The starting design is an 84-residue helical minibinder that rests its first and third helices against a secreted protein from Corynebacterium.

Target sequence: MKKTIALCTSALFASATLVGCGSSSEWDGAWSGDVTPTESGQPHGAATLTIDGGDCSWELTEPTGETNDARCEQDDEEFKLADPLSGRDLEYKGQINGDTLTMTPDNDRAEKIGVMVLTRTTDEEN

Starting binder: SIMIERYKKLAHRFVSVLERFDKAEEEGDHSGKERLLREAKEAKALFKKWAVYFEKEGLHLVKNHAKELEEDAKELIEELRAFN

In silico complex, binder last:
């Protein structure tokens, strides 16, 4: 699903230059889906996560539609999402399976937000 | 919303209290303990009130956030009381 950015070099380079031409990772793209709170009986929220190379941002949406956004950091499967309300780090481990990115809490604060199950929503080649 | 922005200011102020305690603990500096304890108690009470408000407004994720910070403030109070 990932597309090579042609801006850097022509497709005629024959070397193993997977790195040299606007490379992207399997994490890149827009992801959206459910946030399942750890406490039972709580309404589910929604989240979006946008990764573009080194840039990461995310939104947390209430069942009522209220949305709050913040920056994040992505280093392979390790994510640090800034809590949109306090700025504290929410730590997650990501796992991609097909078009599904599952974000599992990796610190106590993220545990209280819950697991995020996100689906890729757009191709990276925007 | 104005109410979300007011809550964010409280949340950031409380994070500053946490950071100041972390620094005091790292340096072994007990001089500000009573002020930090007072601020933690005030924050705990405010987060409790905000959680009630958000529950009434149907803002469940922000309500849960306030409940989390209320619990964090409770834990900070306990840590400050043990800081000798």

On binder helix 1, Y7, K8, A11, H12 and V15 lie along target L85, S86 and R88. On helix 3, the backbones of L61 and V62 hydrogen-bond to target strand residue E62, while H65 hydrogen-bonds to target D83 and D72 forms a salt bridge with target R88. All structures and binding effects here are computed rather than measured. Each variant is made from the template, the best design so far.

## G58→S + L61→H

Is G58→S + L61→H worth making?

Prediction: Probably not; binding is expected to fall sharply. Binder loop residue G58 only grazes target T64, but L61 sits against target L60 and E62. The variant has no reliable bound structure. A polar ring may suit that patch poorly, or the loop may need glycine's flexibility; the two effects cannot be separated.

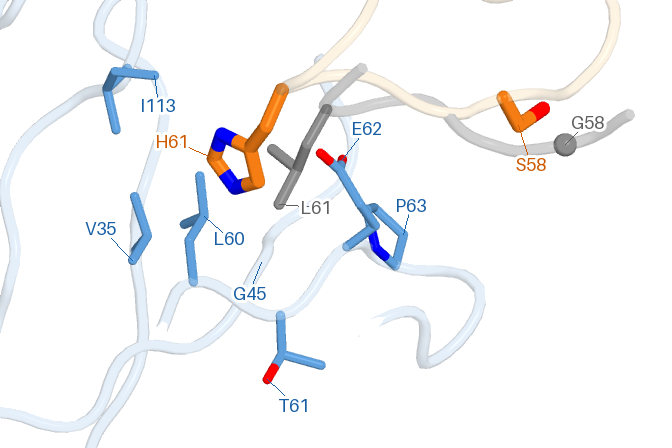
G58→S + L61→H near target L60 and E62, with old side chains gray, new ones orange and target residues blue. Only one of the repeated predictions is pictured each time, with dashes for its possible hydrogen bonds; the discussion ignores those that don't recur across predictions.

## L69→E

Does L69→E give a binder at least as good as the template?

Prediction: No, it falls short. L69, on binder helix 3, only brushes target R88. Glutamate might seem a natural partner for arginine, yet no dependable complex emerges. Perhaps leucine helps the helix pack in a way a charged group cannot.

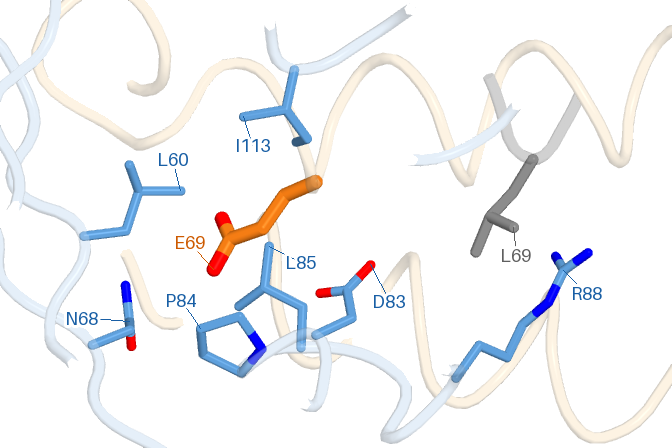
L69→E, overlaid on the template's pose, near target D83, L85 and R88.

## K67→R

Does K67→R damage binding?

Prediction: It does; modelled binding suffers. K67, on binder helix 3, has no lasting contact with the target, and arginine keeps its charge. The variant's placement is uncertain, and the contacts do not explain the loss.

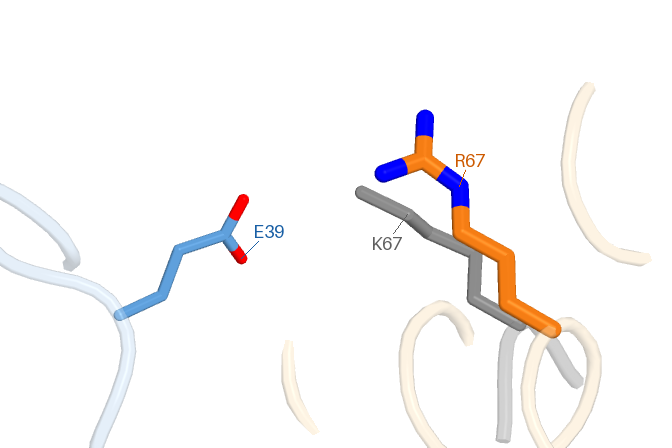
K67→R with target E39.

## N64→L + K67→Y

Would N64→L + K67→Y pay off?

Prediction: Probably not; weaker binding is expected. On binder helix 3, N64 hydrogen-bonds to target Q42, which leucine's side chain cannot do. That may matter, but tyrosine arrives alongside it, and there is no trustworthy structure to inspect.

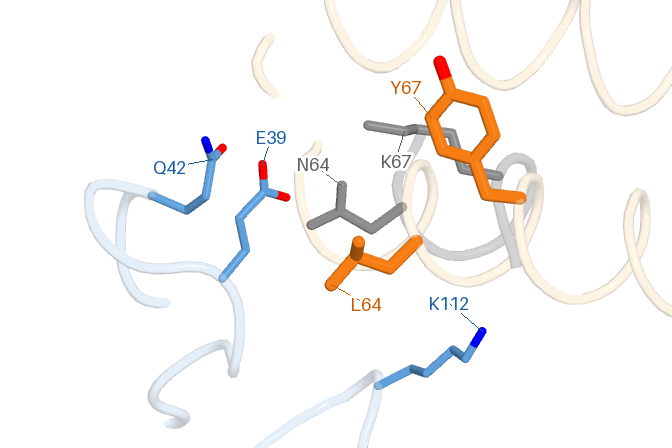
N64→L + K67→Y with target E39, Q42 and K112.

## K8→I

Can K8→I hold its own against the template?

Prediction: No, it falls far short. K8, on binder helix 1, lies against target L85. Isoleucine is hydrophobic, but also shorter and branched near the backbone, and the variant finds no convincing fit. Lysine's reach and flexibility may be what this site needs.

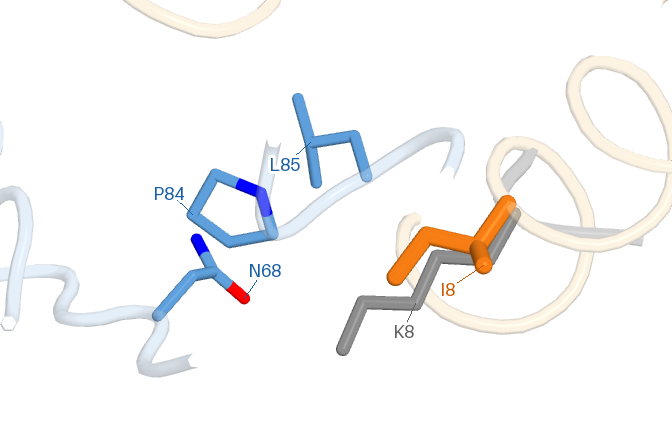
K8→I, overlaid on the template's pose, near target N68, P84 and L85.

## V15→W

Does V15→W harm binding?

Prediction: It does; computed binding drops steeply. V15, on binder helix 1, rests against target R88, the salt-bridge partner of binder D72. Tryptophan's bulk could crowd that arrangement, although the variant cannot be placed well enough to tell.

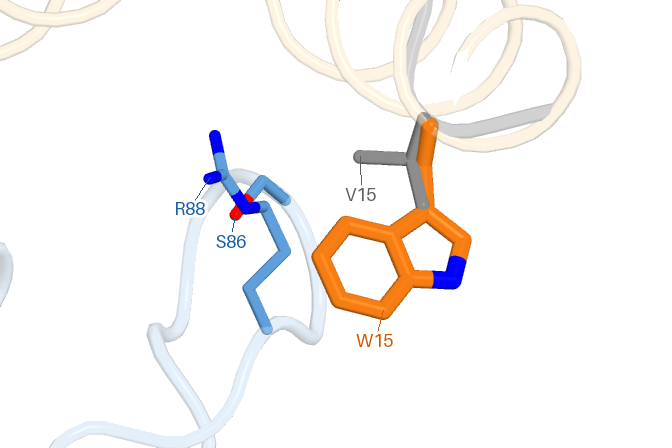
V15→W, overlaid on the template's pose, near target S86 and R88.

## V62→P

Is there a case for V62→P?

Prediction: Probably not; a large loss of binding is expected. Binder V62 touches target L85 and hydrogen-bonds through its backbone to target E62. Proline lacks an amide hydrogen and constrains the backbone, which plausibly explains why no clear binding mode remains.

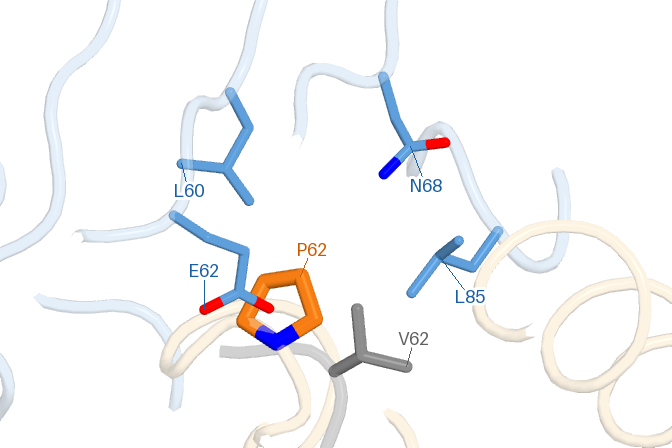
V62→P, overlaid on the template's pose, near target E62 and L85.

## K8→F

Does K8→F clear the bar set by the template?

Prediction: No, it misses by a wide margin. An aromatic ring looks like a reasonable replacement for lysine against target L85, but the complex becomes uncertain. As with isoleucine, hydrophobicity alone seems unable to replace a slender, charged side chain.

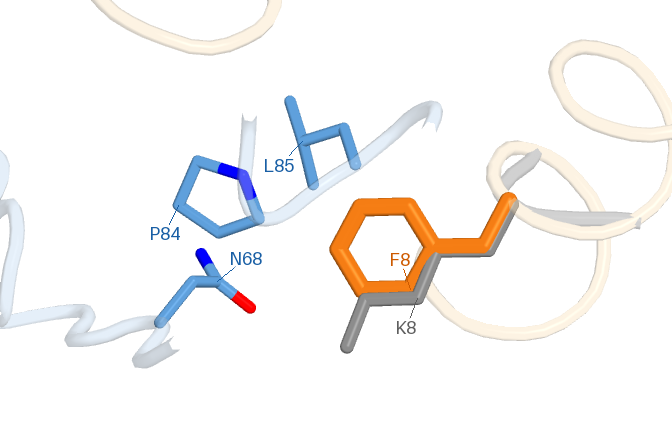
K8→F, overlaid on the template's pose, near target N68, P84 and L85.

## H65→N

Does H65→N weaken binding?

Prediction: It doesn't; modelled binding improves greatly. On binder helix 3, histidine hydrogen-bonds to target D83 and presses against both D83 and L85. Asparagine keeps the bond and the L85 contact without pressing on D83. The smaller amide probably supplies the same polar partner with less crowding. This variant becomes the template.

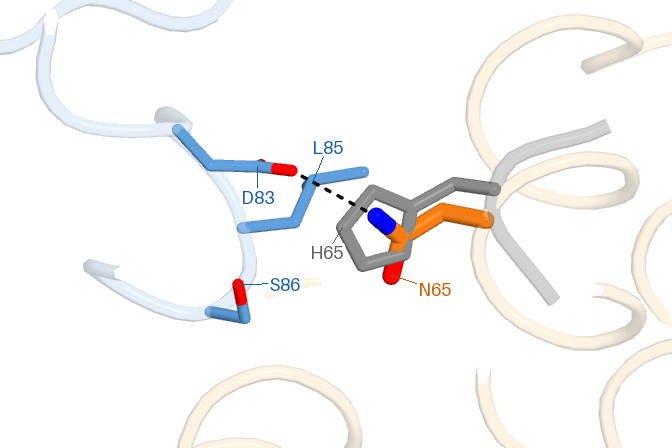
H65→N with target D83, L85 and S86.

## V62→H

Is V62→H worth adding?

Prediction: Probably, yes; a gain in binding is expected. Histidine preserves valine's backbone bond to target E62 and its contact with target L85. It adds hydrogen bonds to target E62 and N68 and lies against E62 and E66, while binder L61 picks up target P43. A polar ring appears to use neighbours that valine cannot. H62 joins N65 in the template.

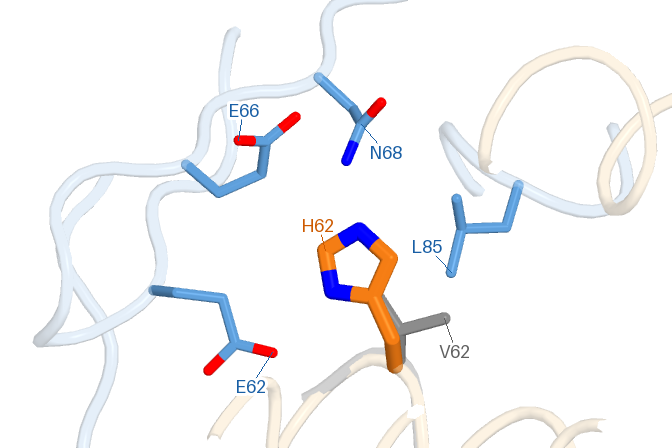
V62→H with target E62, E66, N68 and L85.

## L69→E on the new template

Does L69→E measure up to this template?

Prediction: No, it falls far below it. Binder L69 has only glancing contact with target S86 and R88, yet glutamate again leaves the docking unresolved. A loss in both backgrounds suggests that negative charge is unwelcome here.

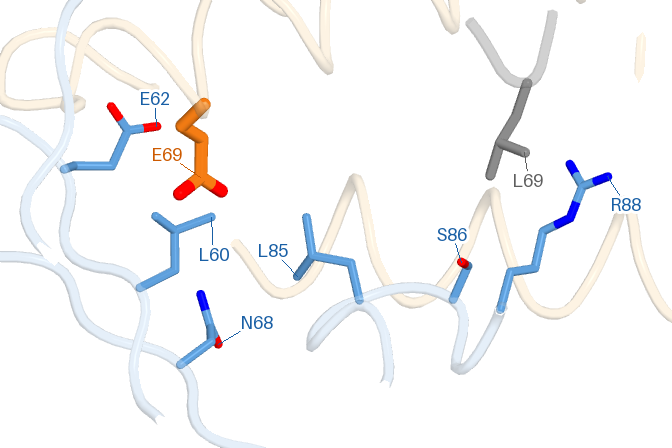
L69→E, overlaid on the template's pose, near target L85, S86 and R88.

## A11→V + N65→H

Does A11→V + N65→H hurt binding?

Prediction: It does; computed binding suffers badly. A11, on binder helix 1, sits against target S86, and N65 bonds to target D83. The variant has no settled position on the target. Undoing the favorable asparagine substitution could account for the loss, so valine's own effect remains unknown.

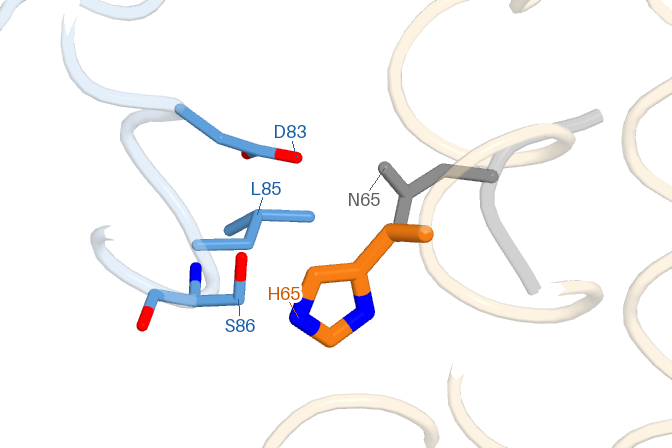
N65→H with target D83, L85 and S86.

## L61→Y + H62→A

Would L61→Y + H62→A be worthwhile?

Prediction: Probably, yes; stronger binding is expected. Tyrosine retains leucine's contacts with target L60 and E62, gives up P43, reaches G45 and I113, and hydrogen-bonds to the G45 backbone. Alanine loses histidine's side-chain interactions but keeps the backbone bond to target E62.

Elsewhere, binder H60 gains contact with target Q42 and P63, and binder E68 with target R109. Tyrosine's reach and alanine's small size may together let helix 3 settle better. Both substitutions enter the template.

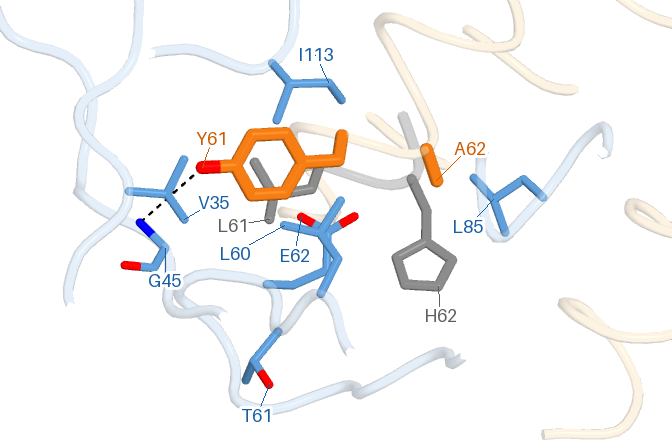
L61→Y + H62→A with target G45, L60, E62 and I113.

## I4→E + L59→N

Is I4→E + L59→N at least a match for the template?

Prediction: No, it falls well short. On binder helix 1, I4 only skims the target. Glutamate there hydrogen-bonds to target N68 but brings negative charge close to target E62 and E66. In the binder loop, asparagine trades leucine's packing against those glutamates for a bond to target E62 and contact with T64.

Despite some new contacts elsewhere, binder H60 and Y61 lose their backbone bonds to target E62. Repulsion and a loosened backbone anchor may both contribute.

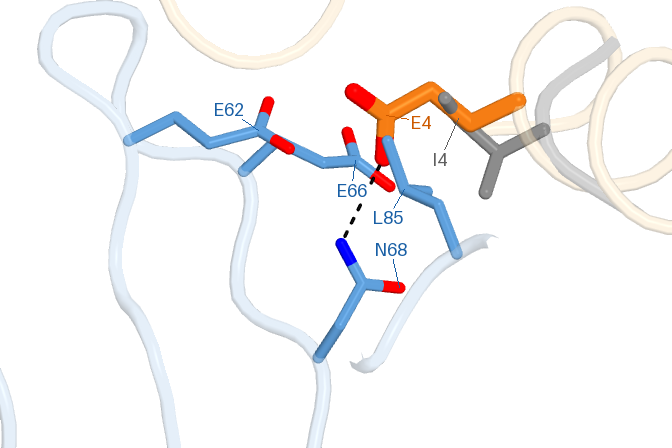
I4→E with target E62, E66 and N68.

## L59→K + Y61→K

Does L59→K + Y61→K impair binding?

Prediction: It does; modelled binding is much weaker. Lysines might seem suited to target E62 and E66, but no credible complex forms. Opposite charge apparently cannot make up for removing binder L59's packing and Y61's reach to target G45 and I113, though neither substitution can be blamed alone.

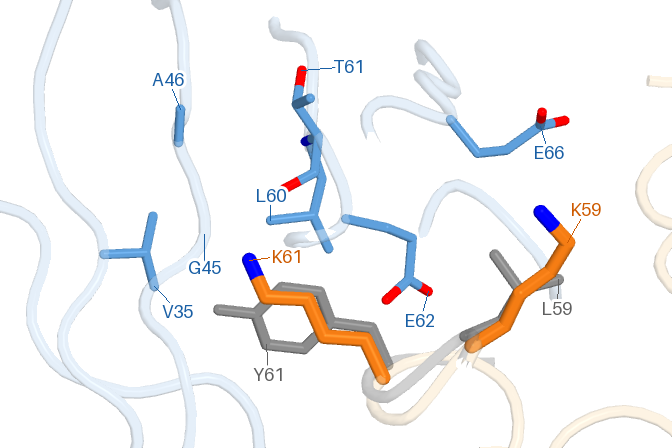
L59→K + Y61→K, overlaid on the template's pose, near target G45, L60, E62 and E66.

## Y61→F + A62→V

Is Y61→F + A62→V a useful trade?

Prediction: Probably not; binding is expected to drop heavily. Phenylalanine lacks the hydroxyl with which binder Y61 bonds to target G45, and valine adds bulk beside the backbone bond to target E62. With the bound arrangement in doubt, either could matter. Earlier templates accommodate valine, so any penalty from it may depend on its neighbour.

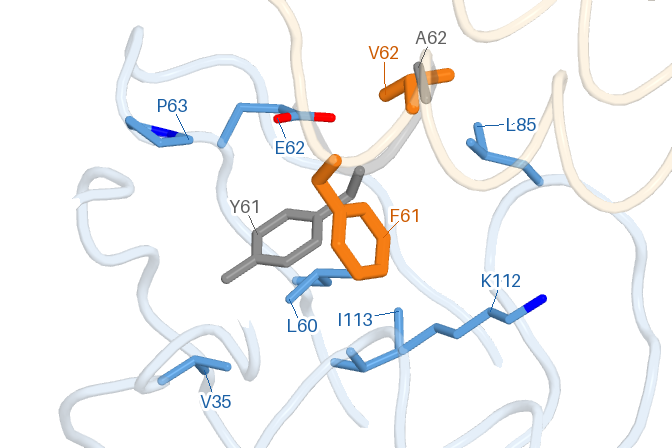
Y61→F + A62→V, overlaid on the template's pose, near target L60, E62, L85 and I113.

## Y61→L

Does Y61→L keep pace with the template?

Prediction: No, it falls behind. Leucine still meets target L60 and E62 and keeps the backbone bond, but reaches neither G45 nor I113. Binder H60 also loses target P63, and binder E68 loses target R109. Because A62 stays, this variant isolates a benefit of tyrosine, probably from its longer ring and hydroxyl.

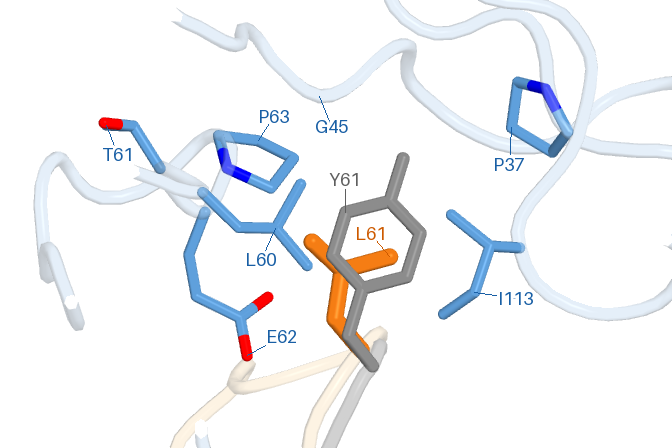
Y61→L with target G45, L60, E62 and I113.

## K8→H

Does K8→H cost any binding?

Prediction: It does; the computed loss is large. In this template, binder K8 both touches target L85 and hydrogen-bonds to target N68. Histidine keeps only the L85 contact, and added packing there by binder I4 does not compensate. Together with isoleucine and phenylalanine, this suggests a need for lysine's length and charged tip.

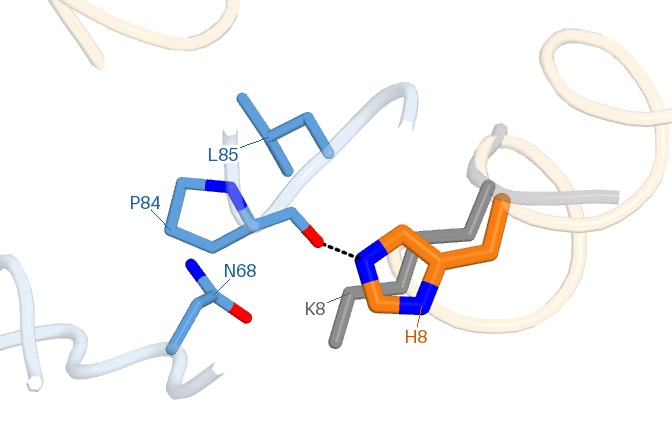
K8→H with target N68, P84 and L85.

## E57→Q

Is E57→Q worth the change?

Prediction: Not for binding; essentially no change is expected. On binder helix 2, glutamate and glutamine alike only graze target T64, so the charge seems to matter little at this edge. The template keeps E57.

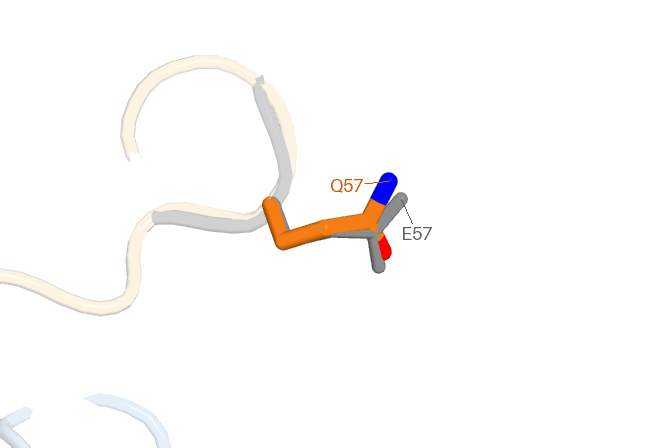
E57→Q, with no target residue close enough to be drawn.

## What the target favors

The best design is the L61→Y + H62→A variant, which differs from the start by L61→Y + V62→A + H65→N. Its interface is modelled with confidence, and its predicted binding is far better than the start's.

Best binder: SIMIERYKKLAHRFVSVLERFDKAEEEGDHSGKERLLREAKEAKALFKKWAVYFEKEGLHYAKNNAKELEEDAKELIEELRAFN

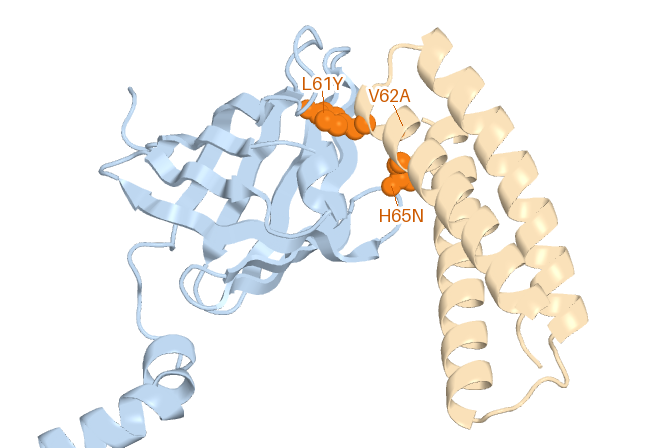
The whole final complex, with the target pale blue, the binder pale orange and side chains that differ from the start as orange spheres.

The predictions favor a binder whose helix 3 begins with backbone hydrogen bonds from positions 60 to 62 to target E62. Binder position 61 does best with tyrosine, which spans target L60 and I113 and bonds to G45. Beside it, alanine suffices at 62, while histidine helps when 61 is leucine. Position 65 prefers a compact amide facing target D83. Binder L59, E68 and D72 support this face, meeting the target's strand glutamates, R109 and R88 respectively.

On helix 1, the predictions favor lysine at 8, between target L85 and N68, and a modest hydrophobic side chain at 15, with Y7, A11 and H12 covering target L85 and S86. They argue against proline at binder position 62, tryptophan at 15, arginine at 67, glutamate at 69, and isoleucine, phenylalanine or histidine at 8. Less certainly, since the evidence comes from paired substitutions, they also discourage replacing binder L59 with a polar residue or placing negative charge beside target E62 and E66.